The target is a DUF302 domain-containing protein from Thalassospira alkalitolerans.

Target sequence: MTYPRIAVLMVLTCFAIRPAIAEPAGMVHVTTSKNFAELVAAIDLAAKTEKIGIVTRASATNGVKAVLGKDIPGNMVIGIFHPRFADRLLAASLPAGIEAPIRLYLTENTDGSATVSYRKPSAIFADYPDGGPDLMVLADELDALIARMINQVR

Starting binder sequence: SAQSLLDSLRDDIRAAERLAAAAEDDEPELQYLKYNSLYGLIQQNIGWIRVALRRYRDDPEVRRELRRIARHARRLRRRLRRQAEAAAAQ

Folding the sequences together gives this model.
Amino acid sequence: MTYPRIAVLMVLTCFAIRPAIAEPAGMVHVTTSKNFAELVAAIDLAAKTEKIGIVTRASATNGVKAVLGKDIPGNMVIGIFHPRFADRLLAASLPAGIEAPIRLYLTENTDGSATVSYRKPSAIFADYPDGGPDLMVLADELDALIARMINQVR
Amino acid sequence: SAQSLLDSLRDDIRAAERLAAAAEDDEPELQYLKYNSLYGLIQQNIGWIRVALRRYRDDPEVRRELRRIARHARRLRRRLRRQAEAAAAQ
């Protein structure tokens, strides 16, 4: 009588626990009330307000349409950057330079709204312990800057 | 579809034109970065127009529209290069 009840509880406990779908640590997703084109413009304005540069813009949409004849939702990777941050980054950790520019990812949702996503600089730069406290101070500043940008595009 | 591609290309080029105009009062180093990033986006789209011209070689109306879009994109690309150079000189 005691063995079957214990075994059943152990099996049921194991099957009741499902691992979550993993994302990289520090991922942030913010769905806005804006459509995709409005979000692109709002992010551009937010970067101007925060006095940070946009150095890259990349989208798969037109390439996939032109090469494969296939429609996909709007998407754009935007790289944010400023030389004063780059100088501090490379002084703290030359290997961490591969993570610049910091990327914001804009996507179109099925309901016509748009989402901005990013990985927090504090999570990204945690992988570079050689950068020490100076890298983590920079990471916290960039976290705050991006949070202010996101708050402007809600 | 061909119409979906034409619309998406037009939208990207018009959006880049508006963003470039909005950057006129930015600080010069921010202007340089923005103009240069928009130049890159337009250059990619010119590349995709060339691919699309091959894909739609048998559709004269689509090809005419692709060539019209390409002329607009090339004019904007030249303007962006001049604007980036002017910003860098400041």

Every complex described here is a computer model, and every binding outcome is a prediction drawn from those models, not a measurement.

## Glutamine at 33

What does p.Leu33Gln, in the binder's second helix, do to the starting design? Predicted binding is improved, and this design becomes the reference, the one that later mutations build on and are compared with. Leucine rests against target Val55, whereas glutamine lies against Gly53 on the same strand. Binder Leu41 also gains target Met76, while binder Ser37 loses Val55. A polar side chain may suit a spot beside exposed backbone.

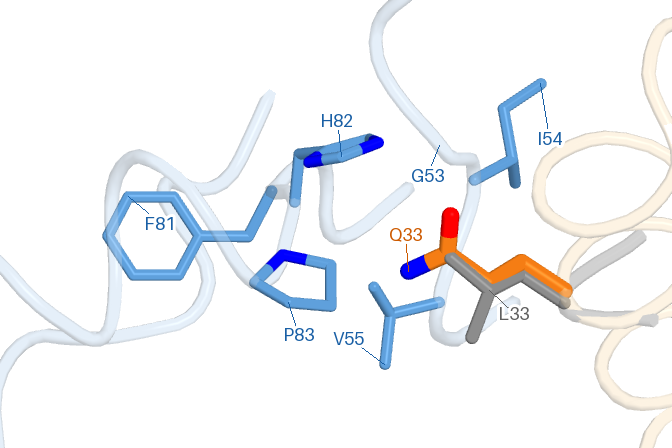
Close-up of p.Leu33Gln near target Gly53 and Val55, with the old side chain gray, the new one orange and target residues blue. Only one of the repeated predictions is pictured each time, with dashes for its possible hydrogen bonds; the discussion ignores those that don't recur across predictions.

## Leucine at 48

How does p.Trp48Leu, further along that helix, fare? It reduces predicted binding. The binder's tryptophan covers target Asn62, Gly63, Ala66 and Val67, and leucine fails to reach Val67. Other contacts shift too, including loss of the salt bridge from binder Glu27 to target Lys51. The broad ring probably covers this helical surface better.

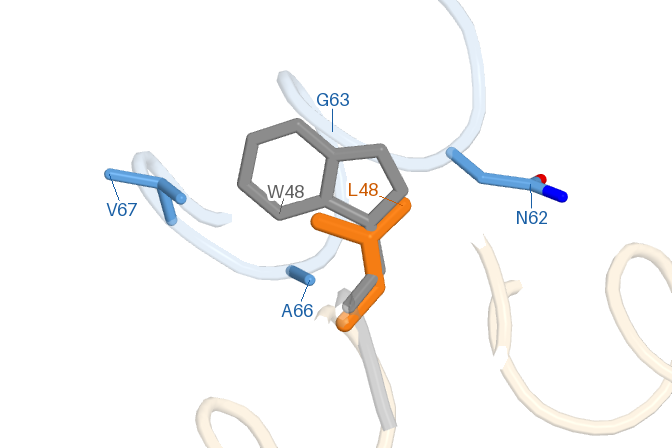
p.Trp48Leu with target Asn62, Gly63, Ala66 and Val67.

## Tyrosine at 37

What follows from p.Ser37Tyr in the second helix? Predicted binding is sharply reduced. The binder's serine sits close against target Ile54, Thr56 and Arg57, hydrogen bonding to Arg57 and the Ile54 backbone. Tyrosine yields no reliable model of the complex, plausibly because its ring cannot fit so near the strand.

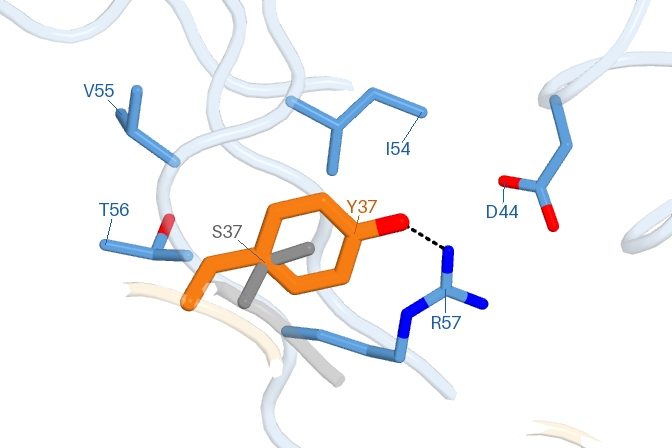
p.Ser37Tyr with target Asp44 and the stretch from Ile54 to Arg57.

## Asparagine at 33

What about shortening the binder's glutamine with p.Gln33Asn? Predicted binding is essentially unchanged, and glutamine stays. Asparagine trades contact with target Gly53 for Val55. Leucine touches Val55 too, so the advantage of the two amides may lie in their polarity more than in which neighbor they meet.

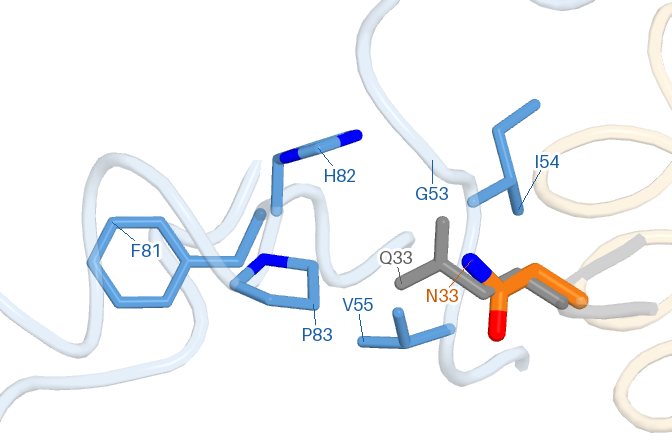
p.Gln33Asn near target Gly53, Ile54 and Val55.

## Lysine at 30

What happens with p.Leu30Lys, near the start of the second helix? Predicted binding is greatly reduced. The binder's leucine nestles against target Lys51 and Ile52, but with lysine the binder cannot be placed with any certainty. The mutation probably spoils a nonpolar contact while bringing positive charge close to the target's lysines.

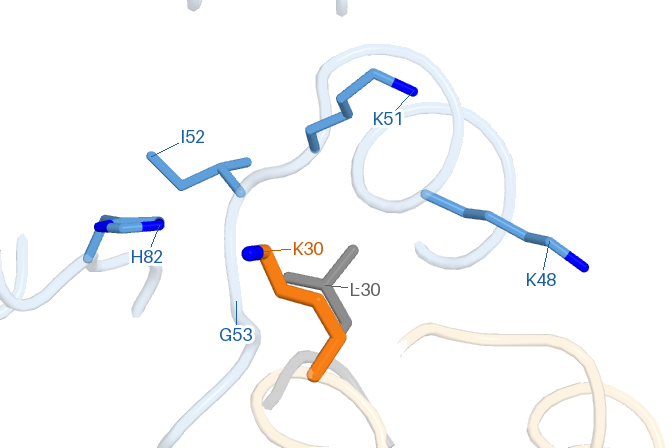
p.Leu30Lys with target Lys48, Lys51, Ile52 and His82.

## Aspartate at 31

And one residue along, with p.Gln31Asp? Predicted binding is greatly improved, making this the new reference. Neither side chain keeps a lasting contact with the target. In the nearby binder loop, Glu27 now leans on target Lys51, while Asp25 loses its salt bridge to target Lys48 and Asp26 stops resting against it. These shifts do not explain so large a gain, though aspartate might stabilize the start of the helix or complement the nearby positive charge.

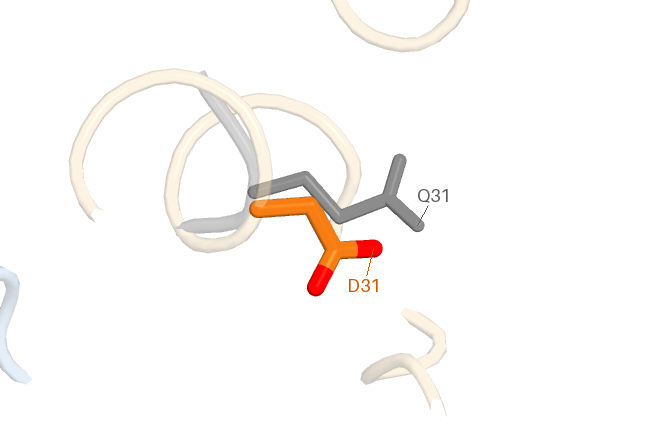
p.Gln31Asp, with no target residue near enough to be drawn.

## Leucine at 24

Does p.Glu24Leu, in the loop before the second helix, matter? It leaves predicted binding about the same and is not kept. Both side chains merely graze target Lys48, so the charge at this binder position seems to count for little.

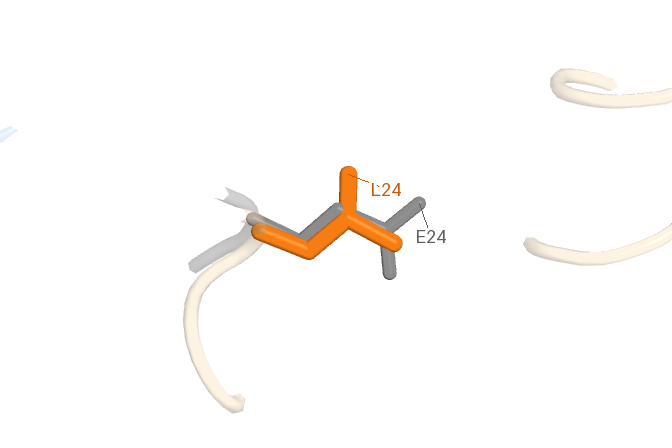
p.Glu24Leu, with no target residue within drawing range.

## Valine at 5

How does the binder's first helix take p.Leu5Val? Predicted binding is strongly reduced. Leucine spans target Lys65 and Ala66, but valine reaches only Lys65, although binder Trp48 picks up Ala66. Shorter reach is a likely cause, perhaps compounded by the poor fit of a beta-branched residue in a helix.

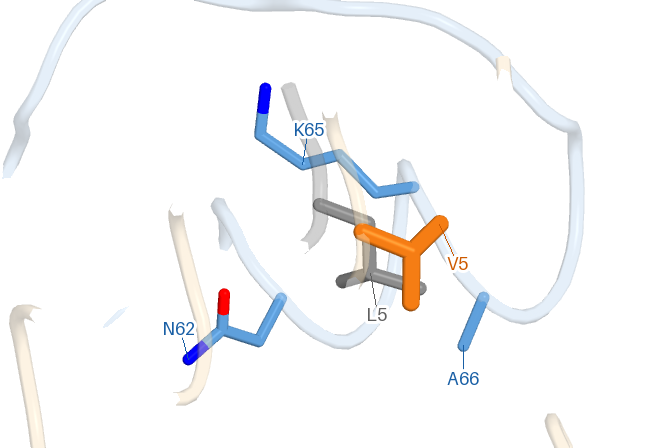
p.Leu5Val with target Asn62, Lys65 and Ala66.

## Methionine at 30

What comes of p.Leu30Met, which keeps this binder position nonpolar? Predicted binding is reduced. Methionine retains target Lys51 and Ile52 and adds Lys48 and His82, so touching more residues is no guarantee of a gain. Leucine's compact shape may fit better than the flexible chains of methionine or lysine.

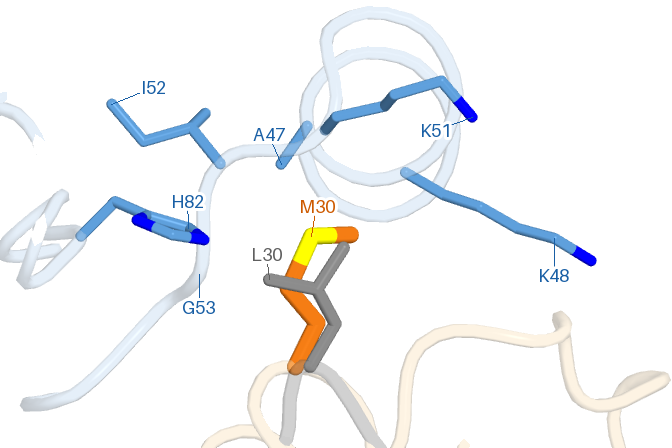
p.Leu30Met among target Lys48, Lys51, Ile52 and His82.

## Serine at 5

Where does p.Leu5Ser leave the design? Its predicted binding is reduced, though less severely than with valine. Again the binder residue keeps target Lys65 and loses Ala66, which binder Trp48 picks up. Both short side chains thus miss the same contact, and serine's lack of branching may explain its milder cost.

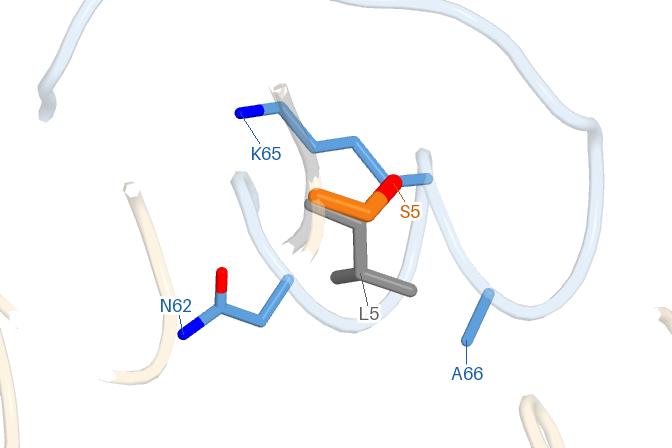
p.Leu5Ser beside target Asn62, Lys65 and Ala66.

## Phenylalanine at 9

What does p.Leu9Phe do, one helical turn along? The mutation reduces predicted binding. Both side chains touch only target Asn62, while target Ala66 passes from binder Leu5 to binder Trp48. The ring finds no new partner and may nudge the first helix out of place.

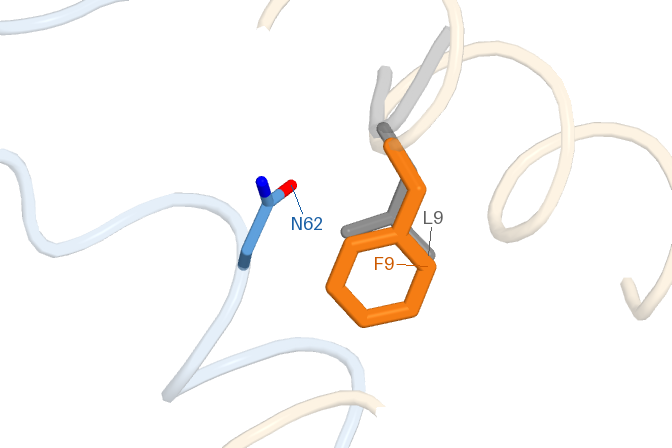
p.Leu9Phe next to target Asn62.

## Alanine at 19

What is the effect of trimming the first helix with p.Leu19Ala? Predicted binding is virtually unchanged, and the reference keeps leucine. Leucine lies against target Ala41 and Asp44, whereas alanine only brushes Asp44, and binder Lys34 loses its salt bridge to that aspartate. These contacts appear to contribute little.

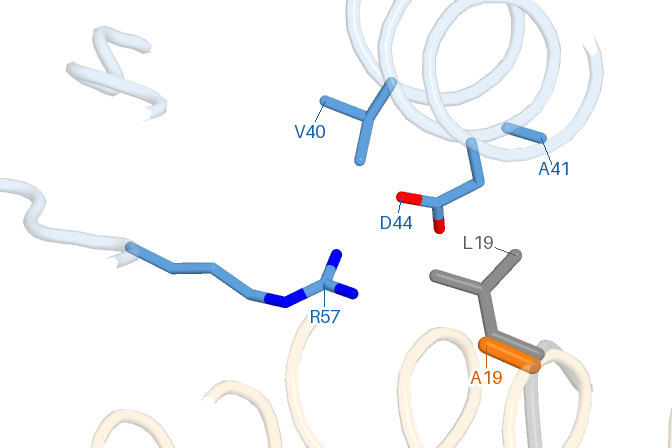
p.Leu19Ala with target Val40, Ala41, Asp44 and Arg57.

## Aspartate at 38

How does p.Leu38Asp work out in the second helix? Predicted binding is markedly reduced. The binder's leucine rests against target Arg57, and aspartate forms a salt bridge with it instead. Among other shifts, binder Ser4, Ser8 and Leu19 lose contacts with target Asp71, Lys65 and Ala41, respectively. The ion pair probably cannot repay the cost of shielding a charge from water and giving up nonpolar packing.

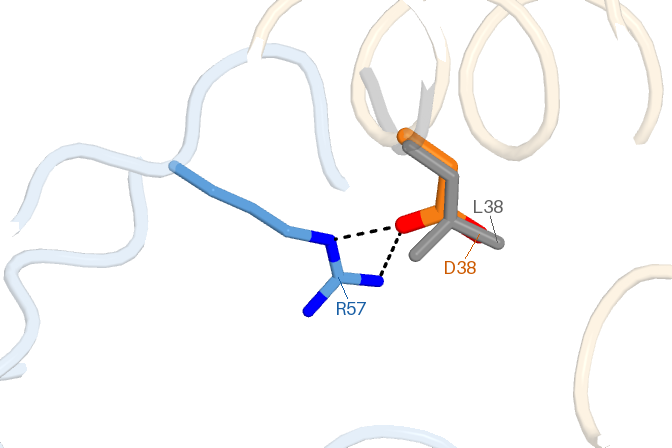
p.Leu38Asp beside target Arg57.

## Serine at 25

What changes with p.Asp25Ser in the binder's loop? Predicted binding is improved, and serine joins the reference. Both residues lie against target Lys48, but the backbone of binder Glu24 now hydrogen bonds to that lysine. With the aspartate's salt bridge already gone, serine may let the loop settle better at little cost.

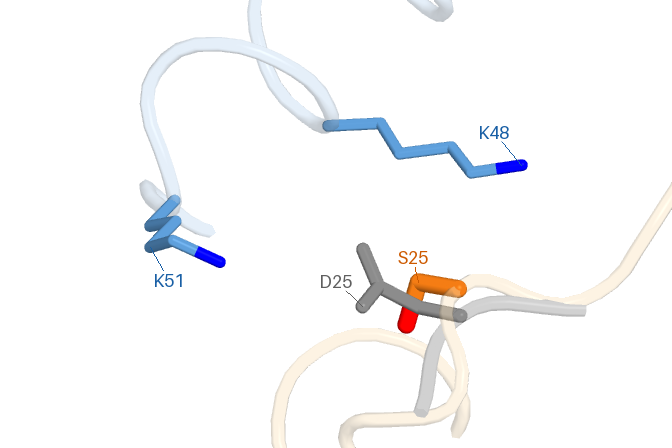
p.Asp25Ser with target Lys48 and Lys51.

## Lysine at 41

How does the second helix respond to p.Leu41Lys? Here predicted binding is reduced. The binder's leucine touches target Arg57 and Met76, while lysine keeps only Arg57. Losing the methionine contact and setting a positive charge beside arginine probably both count against it.

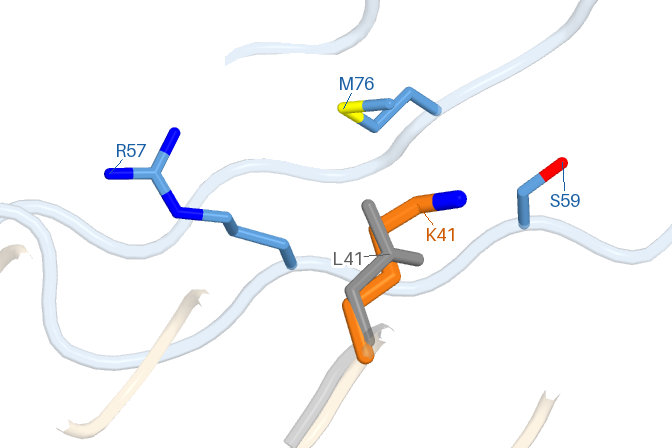
p.Leu41Lys with target Arg57, Ser59 and Met76.

## Glutamine at 5

What does p.Leu5Gln bring? Predicted binding is roughly unchanged, so leucine remains. In the current reference, leucine touches target Asn62, Lys65 and Ala66. Glutamine keeps the latter two and hydrogen bonds to the Ala66 backbone, while binder Ser1 and Ser4 lose hydrogen bonds to target Asp71 and Lys65, respectively. Taken with valine and serine, this suggests that reaching Ala66 matters more than being nonpolar.

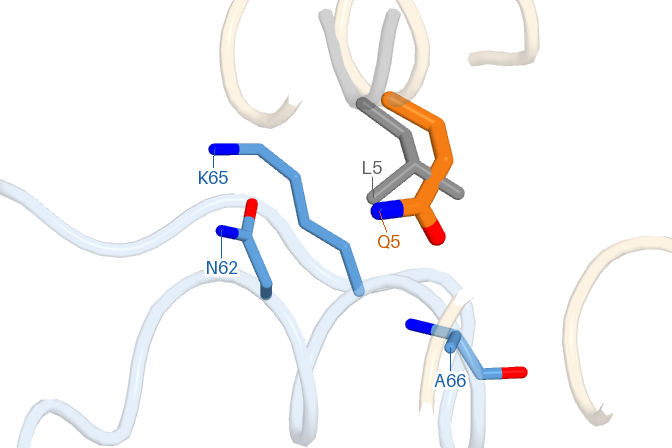
p.Leu5Gln alongside target Asn62, Lys65 and Ala66.

## Valine at 37

What happens with p.Ser37Val? Predicted binding is drastically reduced, and no dependable bound arrangement emerges. Valine cannot make the serine's side-chain hydrogen bonds, and the serine links the binder to target Arg57 and the Ile54 backbone. Since tyrosine also fares badly despite its hydroxyl, the site appears to need a residue both small and polar.

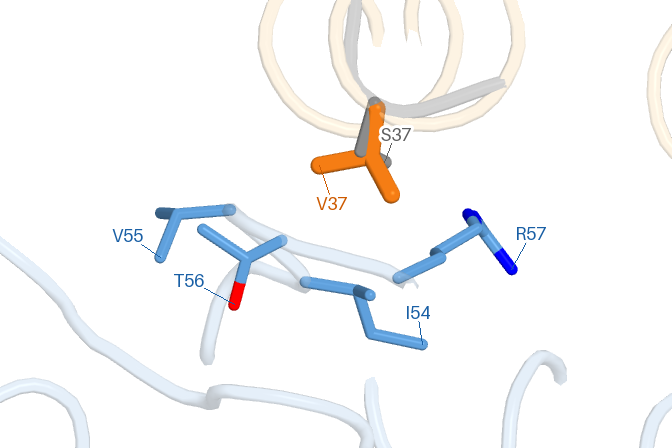
p.Ser37Val, overlaid on the earlier design's pose, with target Ile54 through Arg57.

## Tyrosine at 12

What does p.Asp12Tyr do in the first helix? It improves predicted binding and is carried forward. The binder's aspartate hydrogen bonds to target Asn62. Tyrosine instead lies against target Phe36, Ser59, Thr61 and Met76, and hydrogen bonds to Ser59, Thr61 and the Asn75 backbone. Binder Gln33 loses target Gly53, but a ring tipped with a hydroxyl seems well matched to this partly nonpolar, partly polar site.

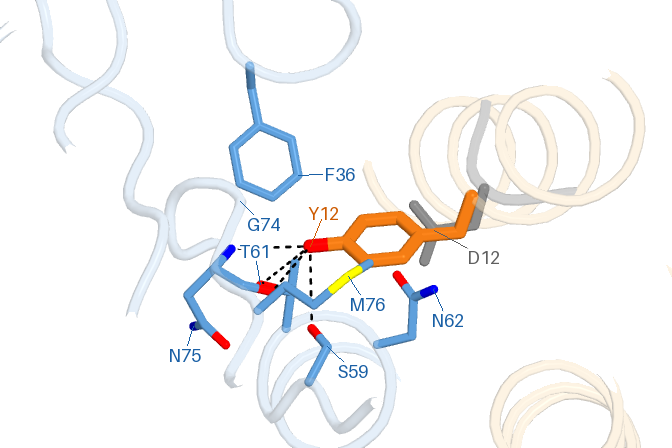
p.Asp12Tyr among target Phe36, Ser59, Thr61, Asn62, Asn75 and Met76.

## What the target favors

The best design overall combines p.Asp12Tyr, p.Asp25Ser, p.Gln31Asp and p.Leu33Gln. Its predicted binding is greatly improved over the start, and its interface is modeled with confidence.

Final binder sequence: SAQSLLDSLRDYIRAAERLAAAAESDEPELDYQKYNSLYGLIQQNIGWIRVALRRYRDDPEVRRELRRIARHARRLRRRLRRQAEAAAAQ

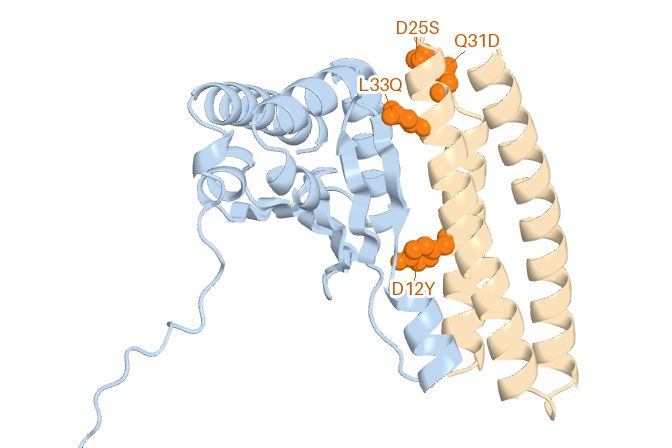
The whole final complex, with the target pale blue, the binder pale orange and side chains that differ from the start as orange spheres.

So what does this target want from a binder? Along the target strand from Ile54 to Arg57, the predictions favor a small hydrogen-bonding serine at binder position 37, with leucines at 38 and 41 against target Arg57 and, for 41, Met76. They also favor leucine at 30 against target Lys51 and Ile52. The target helix from Asn62 to Val67 is best served by tryptophan at binder position 48, leucine at 9, and a side chain at 5 long enough to reach Ala66. Tyrosine at 12 suits the site around target Phe36, Ser59 and Thr61.

At the binder's edges, the predictions prefer serine at 25, an amide at 33 and especially aspartate at 31, while positions 19 and 24 tolerate the changes tried. They argue against bulk or branching at 37, short side chains at 5, a ring at 9, methionine at 30 and leucine at 48. They also disfavor the charges tried in place of the leucines at 30, 38 and 41, even where a salt bridge results.